An aspartate sits midway along a short strand of adenosine deaminase from Cyclophyllidea, with a valine on either side and a helix close by. This strand and helix form the site for a 63-residue minibinder. All structures and binding effects described here are computed, not measured, and could be mistaken.

The target sequence is MKFNEGRRGVELHIHLDGAFRPSTVFKFAKLRGFPVPGANENEFENHLIVKQPNSLASFLKTFDYLLPPIAGSAEAIAQTTLDFLEDCVNKAGLCYVEPRFSPQLLQGTTLSADEVTKTVLDALERSSQKFDIQYRAILCTMRQNPEWSDEVLSLAKAYQPHGIVAVDVAGELLLDTVFG

The starting binder is MVFVIRDELRGLYAIVEYDEETGDARIVIVPEDDLDEPREDVRTRAPNFLEALREGMRLLLGQ

Modelled complex:
């Protein structure tokens, strides 16, 4: 019996680099020596819960706590990609998803944007087969980083045969003044 | 060849069509919720597909 039989859910626009599983982030933070709030996974996860509606607080947690433990590690990037598709199937009941990610946000100091893109696409392909879910990936450039656009377009062209279907311009110009 | 660039903030697409044999490009800027009402429909020439994509990005972000 195929895993996705009876699933009909479709999600077209999910930010992979904003949907990290807290337990995975905590694991890699400890392995890699990045500070996170909380002495254990439960305390860390509780810190991530926003008690008031506040998209600014949610955005800041991504950049302060969730990205650093993952960025620059091909192993961490591959694991978060697997986690993402697992959750799409098991928690959301999806049979198709269009994950979005910014290669430059995941580079850290050790990976090129090309290495990030390949790592994510390889992990998506392996994980999509494992969980029997279809995908088409979207590369993001960030509006506040206009210098990233040429590289993202070049990567999207190069990886189009391997599952990239579009480029998306993410970010808010007004939010740059809040985060800057 | 056809490629889509999306501006998430403004809800716009740039649909970039490029003919490698002629160097002709067509770039359509269109709201994602109203595909029949393009804001721009530009025909131009580009030396390759990547340059057509760069022009599409420039037009999109200039909205």
């Amino acid at each position: 019996m195929k895993f996705n039989e009876g699933r009909r859910g479709v999600e077209l626009h999910i930010h992979l680099d904003g949907a990290f599983r807290p337990s995975t982030v905590f694991k890699f933070a400890k392995l890699r020596g990045f500070p996170v709030p909380g002495a254990n996974e439960n305390e860390f996860e509780n810190h991530l819960i926003v008690k008031q509606p506040n998209s600014l607080a949610s955005f800041l947690k991504t950049f302060d706590y969730l990205l650093p433990p993952i960025a620059g590690s091909a192993e961490a990037i591959a694991q978060t990609t697997l986690d993402f598709l697992e959750d799409c199937v098991n928690k959301a009941g999806l049979c198709y998803v269009e994950p979005r990610f910014s290669p430059q946000l995941l580079q850290g100091t050790t990976l090129s944007a090309d290495e990030v893109t390949k790592t994510v696409l390889d992990a998506l392909e392996r994980s999509s087969q494992k969980f029997d879910i279809q995908y088409r990936a979207i590369l993001c450039t960030m509006r506040q980083n206009p210098e990233w656009s040429d590289e993202v377009l070049s990567l999207a062209k190069a990886y189009q045969p391997h599952g990239i279907v579009a480029v998306d311009v993410a970010g808010e110009l007004l939010l740059d003044t809040v985060f800057g | 060849m056809v490629f889509v660039i999306r501006d998430e903030l403004r809800g716009l697409y740039a649909i970039v069509e490029y003919d490698e044999e002629t160097g002709d490009a067509r770039i359509v800027i269109v709201p994602e919720d109203d595909l029949d009402e393009p804001r721009e429909d530009v025909r131009t020439r580009a030396p390759n597909f990547l340059e057509a994509l760069r022009e599409g990005m420039r037009l999109l972000l200039g909205q």

The binder's first strand pairs with the target strand Val167–Asp168–Val169, and its helix lies against the target helix around Leu153. The loop after the first strand approaches target Arg100 and Arg143. Every substitution is in the binder, and each mutant is made from the best design so far and compared with it. Apart from His13, all target residues named are numbered 100 or above.

The first mutant combines Ile5Leu, Leu9Met and Met57Lys. In the starting binder, Ile5 rests on target Val167, Leu9 on Arg143, and Met57 on Ser149, Leu153 and Val169. With these substitutions, the predicted hold on the target loosens, and the starting design is kept. No reliable bound arrangement emerges. Placing a charged lysine against a largely nonpolar patch is a plausible cause, although it is not tested alone.

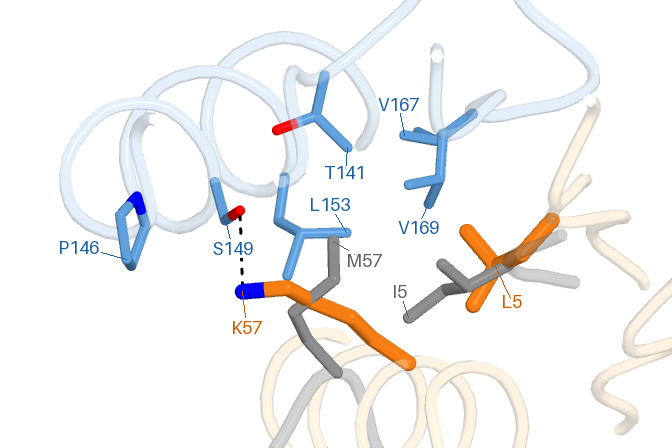
Met57Lys and Ile5Leu near target Leu153, Val167 and Val169, with old side chains in gray, new ones in orange and target residues in blue. Only one of the repeated predictions is pictured each time, with dashes for its possible hydrogen bonds; the text goes by what most predictions agree on, which may be fewer bonds.

Phe3Ile replaces an aromatic ring in the first strand that touches target Ala156, Gln160, Val165, Ala166 and Val167. This variant is predicted to bind far better and becomes the best design so far. The isoleucine touches only Ala156 and Gln160, so more contact is not necessarily better. The ring may crowd the space between the target's helix and strand, and a β-branched residue also suits strand geometry.

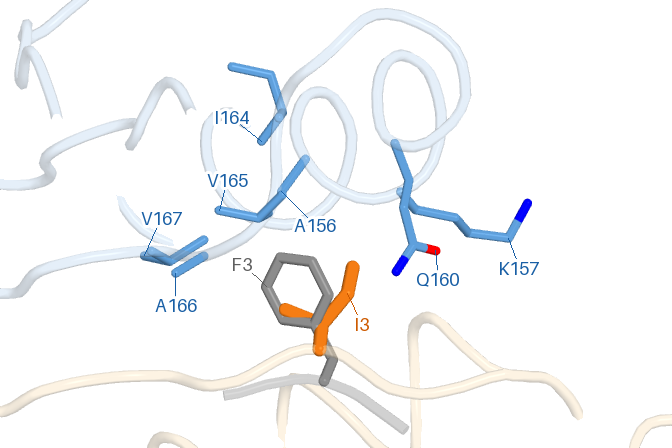
Phe3Ile among target Ala156, Gln160, Val165, Ala166 and Val167.

Consider Leu9Arg, at the loop residue that leans on target Arg143. Predicted affinity is lowered, and the leucine stays. The new arginine forms a salt bridge with Asp176 but also lies against the positively charged Arg143. In this design, the bridge apparently does not repay the cost of that pairing.

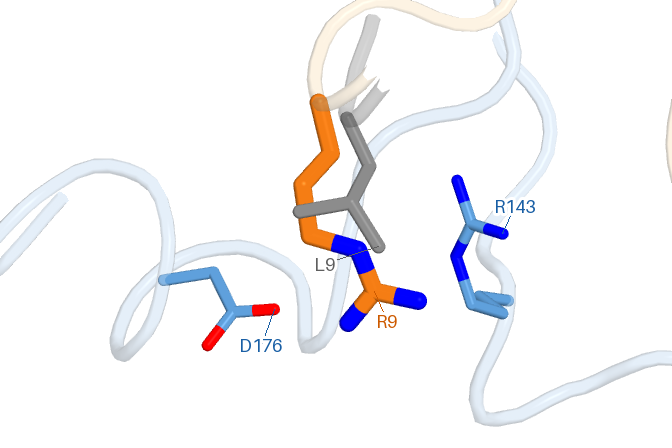
Leu9Arg beside target Arg143 and Asp176.

Val2Gln, Arg6Lys and Arg54His come together. Val2 hydrogen-bonds to target Gln160 through its backbone, Arg6 touches His13 and forms a salt bridge with Asp168, and Arg54, in the helix, forms another with Asp150. In simulations, this mutant is predicted to bind about as favorably as the best design so far, and it is not adopted. Both salt bridges disappear, as does a backbone bond from Glu8 to Val169. However, Lys6 preserves its own strand pairing, and His54 hydrogen-bonds to Asp150 and touches Leu153. Neither bridge appears indispensable.

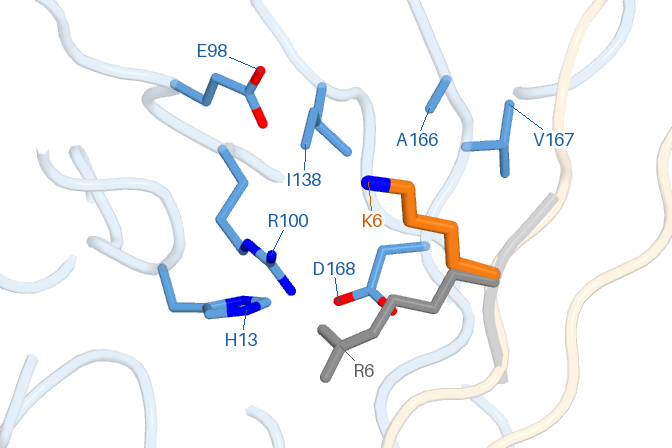
Arg6Lys near target His13, Arg100, Ala166 and Asp168.

The next mutant carries Ile5Leu, Glu8Asp and Arg54Gln. Ile5 lies against target Leu153 and Val167, Glu8 pairs with Arg100 and bonds to the Val169 backbone, and Arg54 pairs with Asp150. Computed affinity is roughly maintained, and the design stays as it is. Leu5 still touches Val167, Asp8 keeps the salt bridge while losing the backbone bond, and Gln54 hydrogen-bonds to Asp150. Each replacement preserves part of the old role, which may be enough.

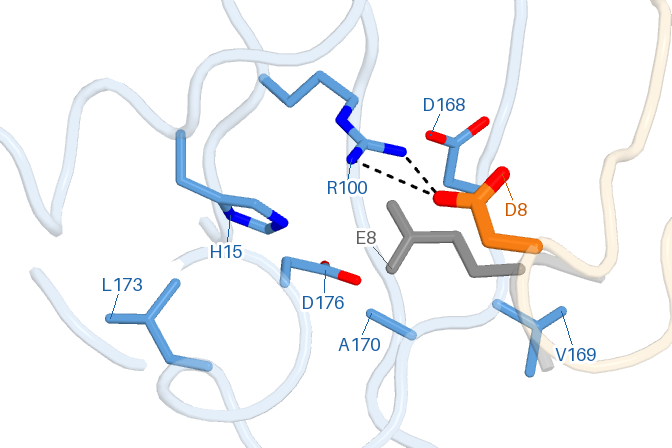
Glu8Asp near target Arg100, Asp168 and Val169.

Asp7Gln, Glu8Met and Leu9Gly alter the end of the first strand and the following loop. Asp7 and Leu9 both meet target Arg143, the former through a salt bridge, and Glu8 pairs with Arg100. The modelled hold loosens greatly, and the mutant is discarded. Its position on the target is uncertain. Removing the acidic partners of both arginines is a likely cause, and glycine may also make the loop too flexible.

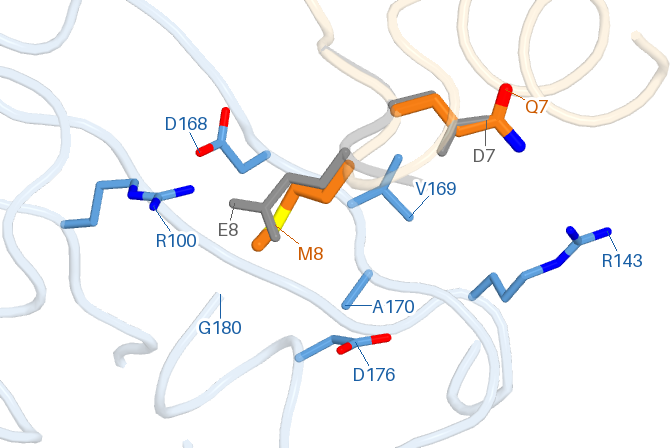
Glu8Met and Asp7Gln near target Arg100, Arg143 and Asp168.

Another mutant joins Ile3Met, Glu40Lys and Met57Leu. Ile3 touches target Ala156 and Gln160, Glu40 has no persistent partner, and Met57 covers Leu153 and Val169. This variant is predicted to bind better, and all three substitutions are carried forward. Met3 extends to Ala166, Leu57 touches only Leu153, and Lys40 stays clear of the target, while Glu8 loses its backbone bond to Val169. Flexible methionine may fill the space at position 3 without a ring's crowding, but the gain cannot be assigned to one substitution.

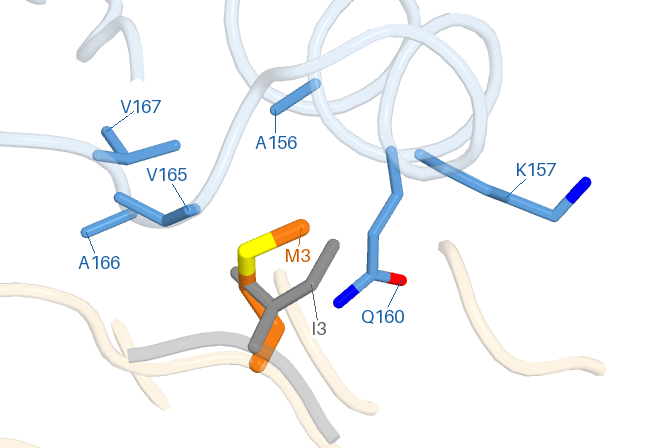
Ile3Met among target Ala156, Gln160 and Ala166.

Now take Met1Gln, Leu50Asn and Leu61Ile. Met1 only grazes target Lys157, whereas the helix residues Leu50 and Leu61 rest on Leu153 and Ser154, and on Val169, respectively. Predicted affinity falls sharply, and the mutant is set aside. Gln1 remains peripheral, Asn50 hydrogen-bonds to Ser154 but leaves Leu153, and Ile61 loses steady contact with Val169. A new hydrogen bond seems poor compensation for lost nonpolar packing at both ends of the helix.

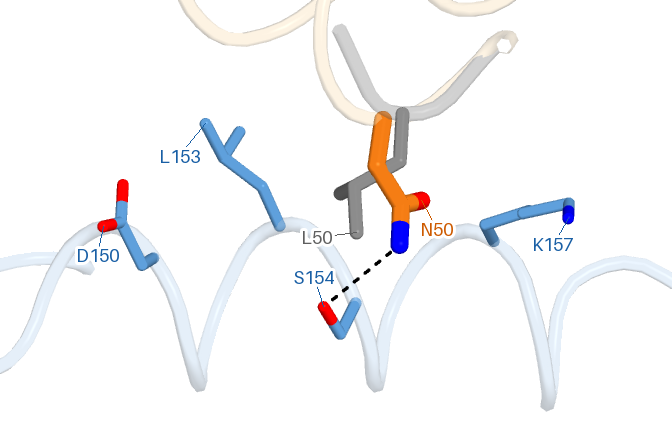
Leu50Asn facing target Leu153 and Ser154.

Arg6Ala accompanies Phe49Glu and Leu61Val. Arg6 here hydrogen-bonds to target His13, touches Ala166 and pairs with Asp168, while Phe49 lies on Lys157 and Leu61 on Val169. In simulations, the mutant is predicted to bind less favorably, so it is not kept. Ala6 retains only its backbone bonds, Glu49 touches Lys157 without forming a salt bridge, and Val61 falls short of Val169. The cost may come from leaving Asp168 without its partner, from shortening residue 61, or from losing the ring.

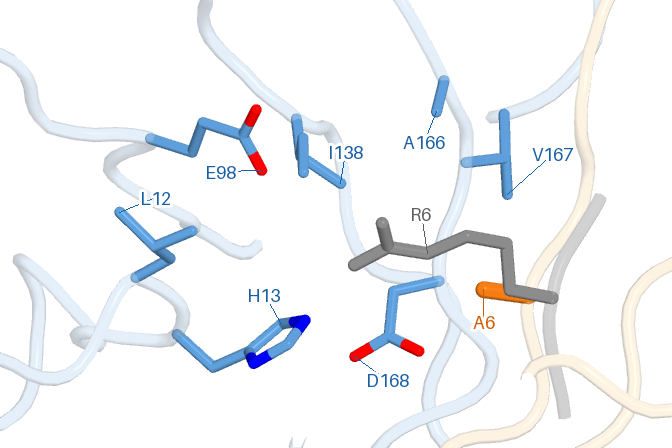
Arg6Ala near target His13, Ala166 and Asp168.

Phe49Val, Leu50Lys and Leu61Tyr all lie in the helix, where the existing residues touch target Lys157, Leu153 and Ser154, and Val169, in that order. Predicted affinity is much worse, and none is retained. The model finds no dependable placement for the binder. Lysine would bring a charge onto Leu153 and close to Lys157, and tyrosine may be too bulky beside Val169.

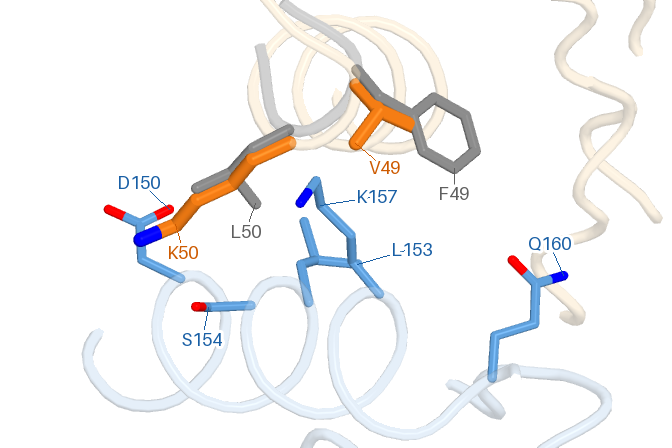
Leu50Lys and Phe49Val, overlaid on the earlier design's pose, near target Leu153, Ser154 and Lys157.

Val2Arg alone changes a residue whose backbone bonds to target Gln160. The predicted hold is essentially unchanged, and valine stays. The bond persists, although neighboring Met3 loses contact with Ala166. An interaction made by the backbone can be expected to tolerate quite different side chains.

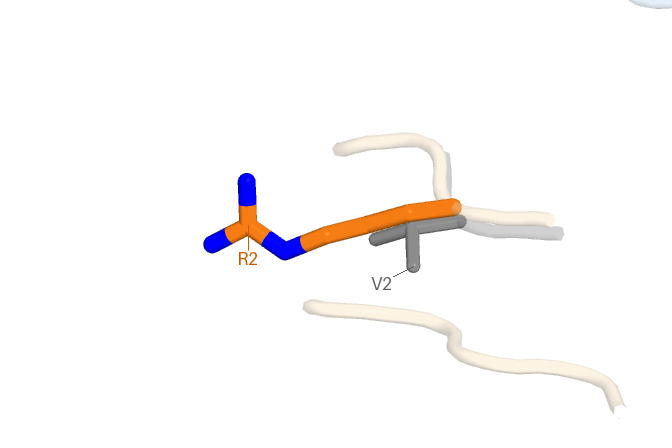
Val2Arg, with no target residue close enough to be drawn.

Val2Arg then appears with Arg6Ser and Asn48Ser. Val2 supplies the same backbone bond, Arg6 reaches target His13, Ala166 and Asp168, and the loop residue Asn48 has no lasting contact. This variant is predicted to bind better and becomes the best design so far, with all three substitutions. Ser6 keeps the strand pairing and hydrogen-bonds to Asp168 and the Val167 backbone. Met3 again leaves Ala166. Since Val2Arg is neutral alone and Ser48 makes no steady contact, Ser6 is the likeliest contributor, though it is not isolated. Unlike alanine, serine offers polar bonds, and unlike arginine, it brings no positive charge toward Arg100.

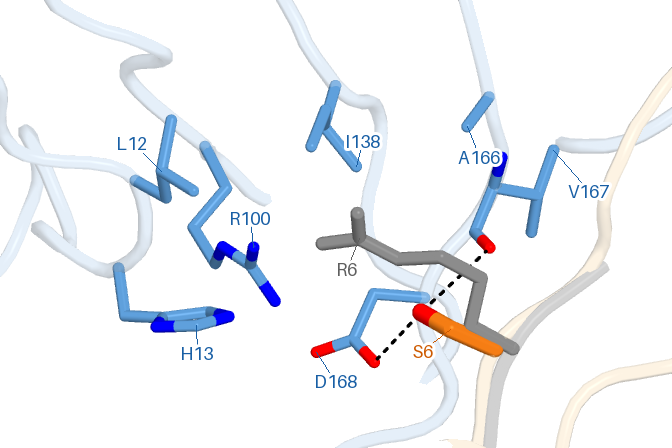
Arg6Ser near target His13, Arg100, Val167 and Asp168.

Consider Arg58Ala, at a helix position with no regular target partner. Computed affinity is neither raised nor lowered, and arginine is retained. Alanine makes no steady contact either, consistent with a position outside the interface.

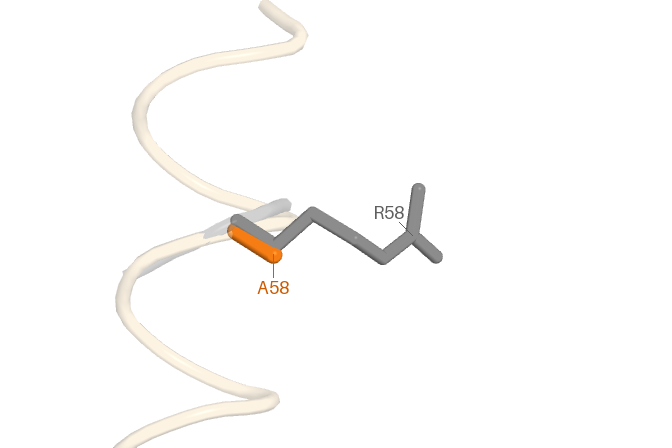
Arg58Ala, with no target residue near enough to be shown.

A further mutant combines Leu9Arg, Phe49Trp and Leu59Thr. Leu9 now only brushes target Arg143 and Gly171, Phe49 rests on Lys157, and Leu59 has no stable contact. In simulations, the mutant is predicted to bind far less favorably, and it is dropped. No convincing complex is obtained, so contacts cannot explain the loss. Tryptophan may be too large, or threonine may weaken the binder's helix.

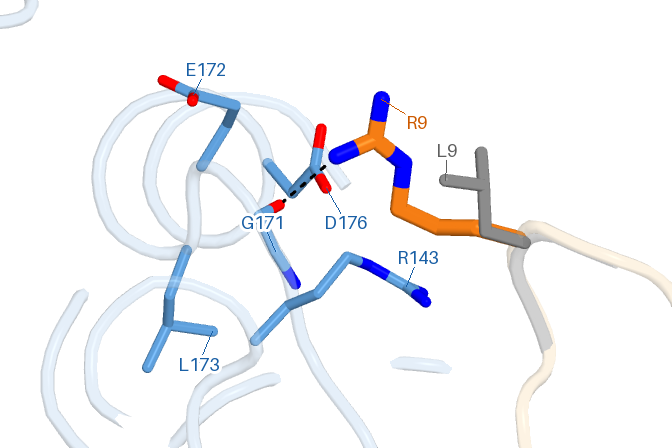
Leu9Arg near target Arg143, Gly171 and Asp176.

Arg2Lys, Glu8Gln and Leu50Gly affect the strand, loop and helix. Arg2 bonds to target Gln160 through its backbone, Glu8 hydrogen-bonds to His13 and pairs with Arg100, and Leu50 covers Leu153 and Ser154. Predicted affinity worsens, and the mutant is passed over. Lys2 and Gln8 keep the hydrogen bonds, but the Arg100 salt bridge is lost. Gly50 merely grazes Lys157, and Arg54 also loses contact with Leu153. Both the missing charge and the reduced packing could contribute.

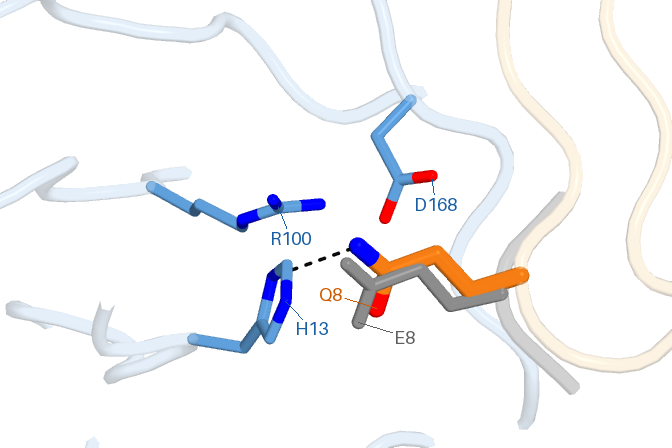
Glu8Gln near target His13, Arg100 and Asp168.

Met3His is combined with Arg10Tyr and Arg54His. Met3 touches target Ala156 and Gln160, Arg10 lies near the like-charged Arg143, and Arg54 pairs with Asp150 and touches Leu153. The modelled hold loosens greatly, and the design is left unchanged. The binder shifts: His3 now bonds to Asp168, Tyr10 rests on Arg143, and His54 bonds to Ser149 and Asp150. Meanwhile, the backbone bonds from Arg2 to Gln160 and from Val4 to Val167 break. Because His54 was tolerated in an earlier mutant, suspicion falls mainly on the polar His3, which may disturb the strand pairing, though Tyr10 could share responsibility.

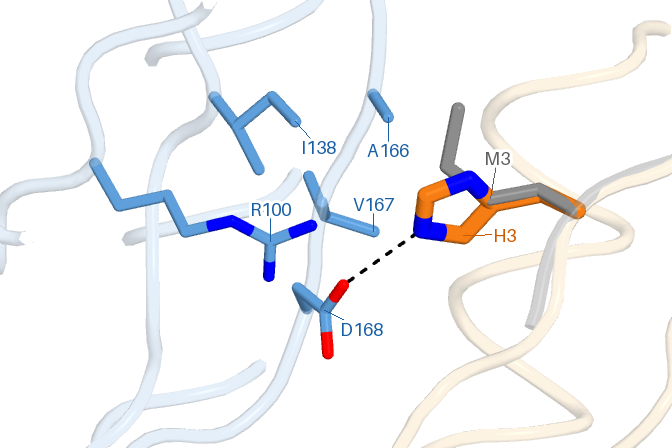
Met3His near target Ala166, Val167 and Asp168, with the old binder overlaid on the new pose.

Arg2Lys, Glu8Asp and Leu53Val each preserve chemical character. Arg2 bonds to target Gln160, Glu8 engages His13 and Arg100, and Leu53, in the helix, rests on Leu153. This variant is predicted to bind far worse and is not adopted. All three residues keep their partners, so the contacts do not explain the result. Asp8 was tolerated earlier and position 2 acts through its backbone, which points tentatively to Val53, a shorter residue less suited to a helix.

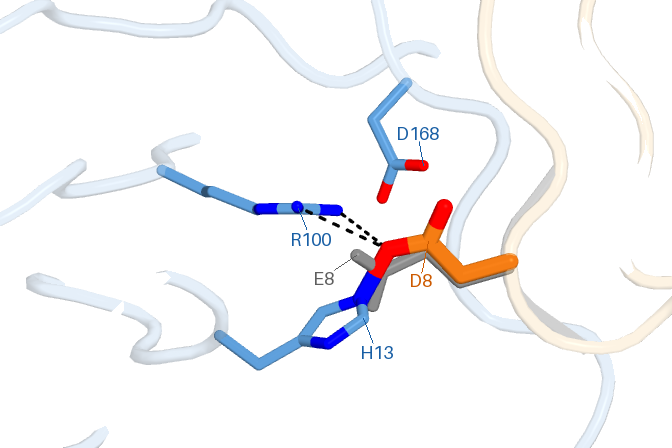
Glu8Asp near target His13, Arg100 and Asp168.

Now consider Leu9Arg alone in the present design, where the leucine scarcely reaches target Arg143 and Gly171. Predicted affinity is neither raised nor lowered, and leucine stays. Arg9 lies against Arg143, this time without a bridge to Asp176. Its earlier penalty thus depends on context, perhaps because the leucine then had more contact to give up.

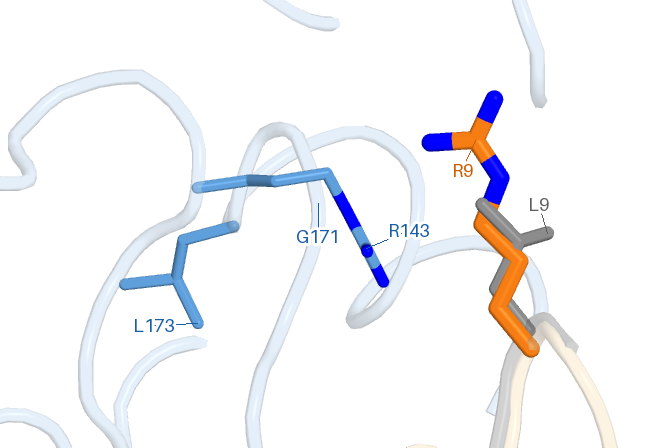
Leu9Arg near target Arg143 and Gly171.

The best design overall carries Val2Arg, Phe3Met, Arg6Ser, Glu40Lys, Asn48Ser and Met57Leu. It is predicted to bind far better than the starting binder, with a confidently modelled interface.

Its sequence is MRMVISDELRGLYAIVEYDEETGDARIVIVPEDDLDEPRKDVRTRAPSFLEALREGLRLLLGQ

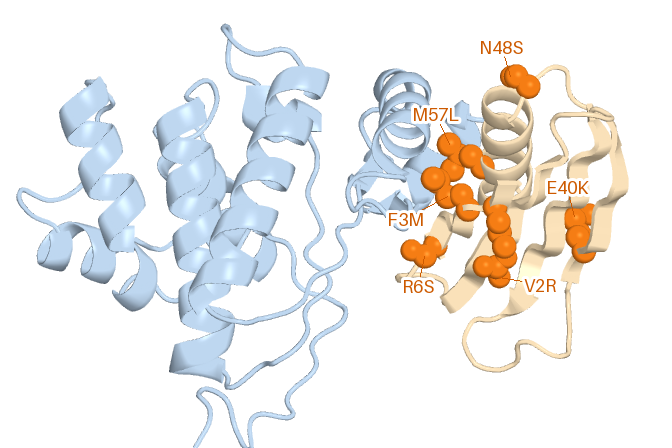
The final complex, with the target in pale blue, the binder in pale orange and the side chains that differ from the start as orange spheres.

For this target, the predictions favor a binder strand whose backbone at positions 4 and 6 pairs with target Val167 and Val169. Position 3 does best with methionine or isoleucine against Ala156 and Gln160, and position 5 with an aliphatic residue against Val167. At position 6, serine's small polar side chain appears to suit Asp168. Acidic residues at positions 7 and 8 complement Arg143 and Arg100.

On the binder helix, the predictions favor leucines at positions 50, 53 and 57 around target Leu153, leucine at 61 reaching Val169, phenylalanine at 49 against Lys157, and a polar partner for Asp150 at 54. Positions 2 and 58 appear permissive, while arginine at 9 brings no predicted gain. The changes to avoid, mostly inferred from combined substitutions, are rings at position 3, loss of the acidic pair, and polar, charged or shortened side chains in place of the helix's interface leucines.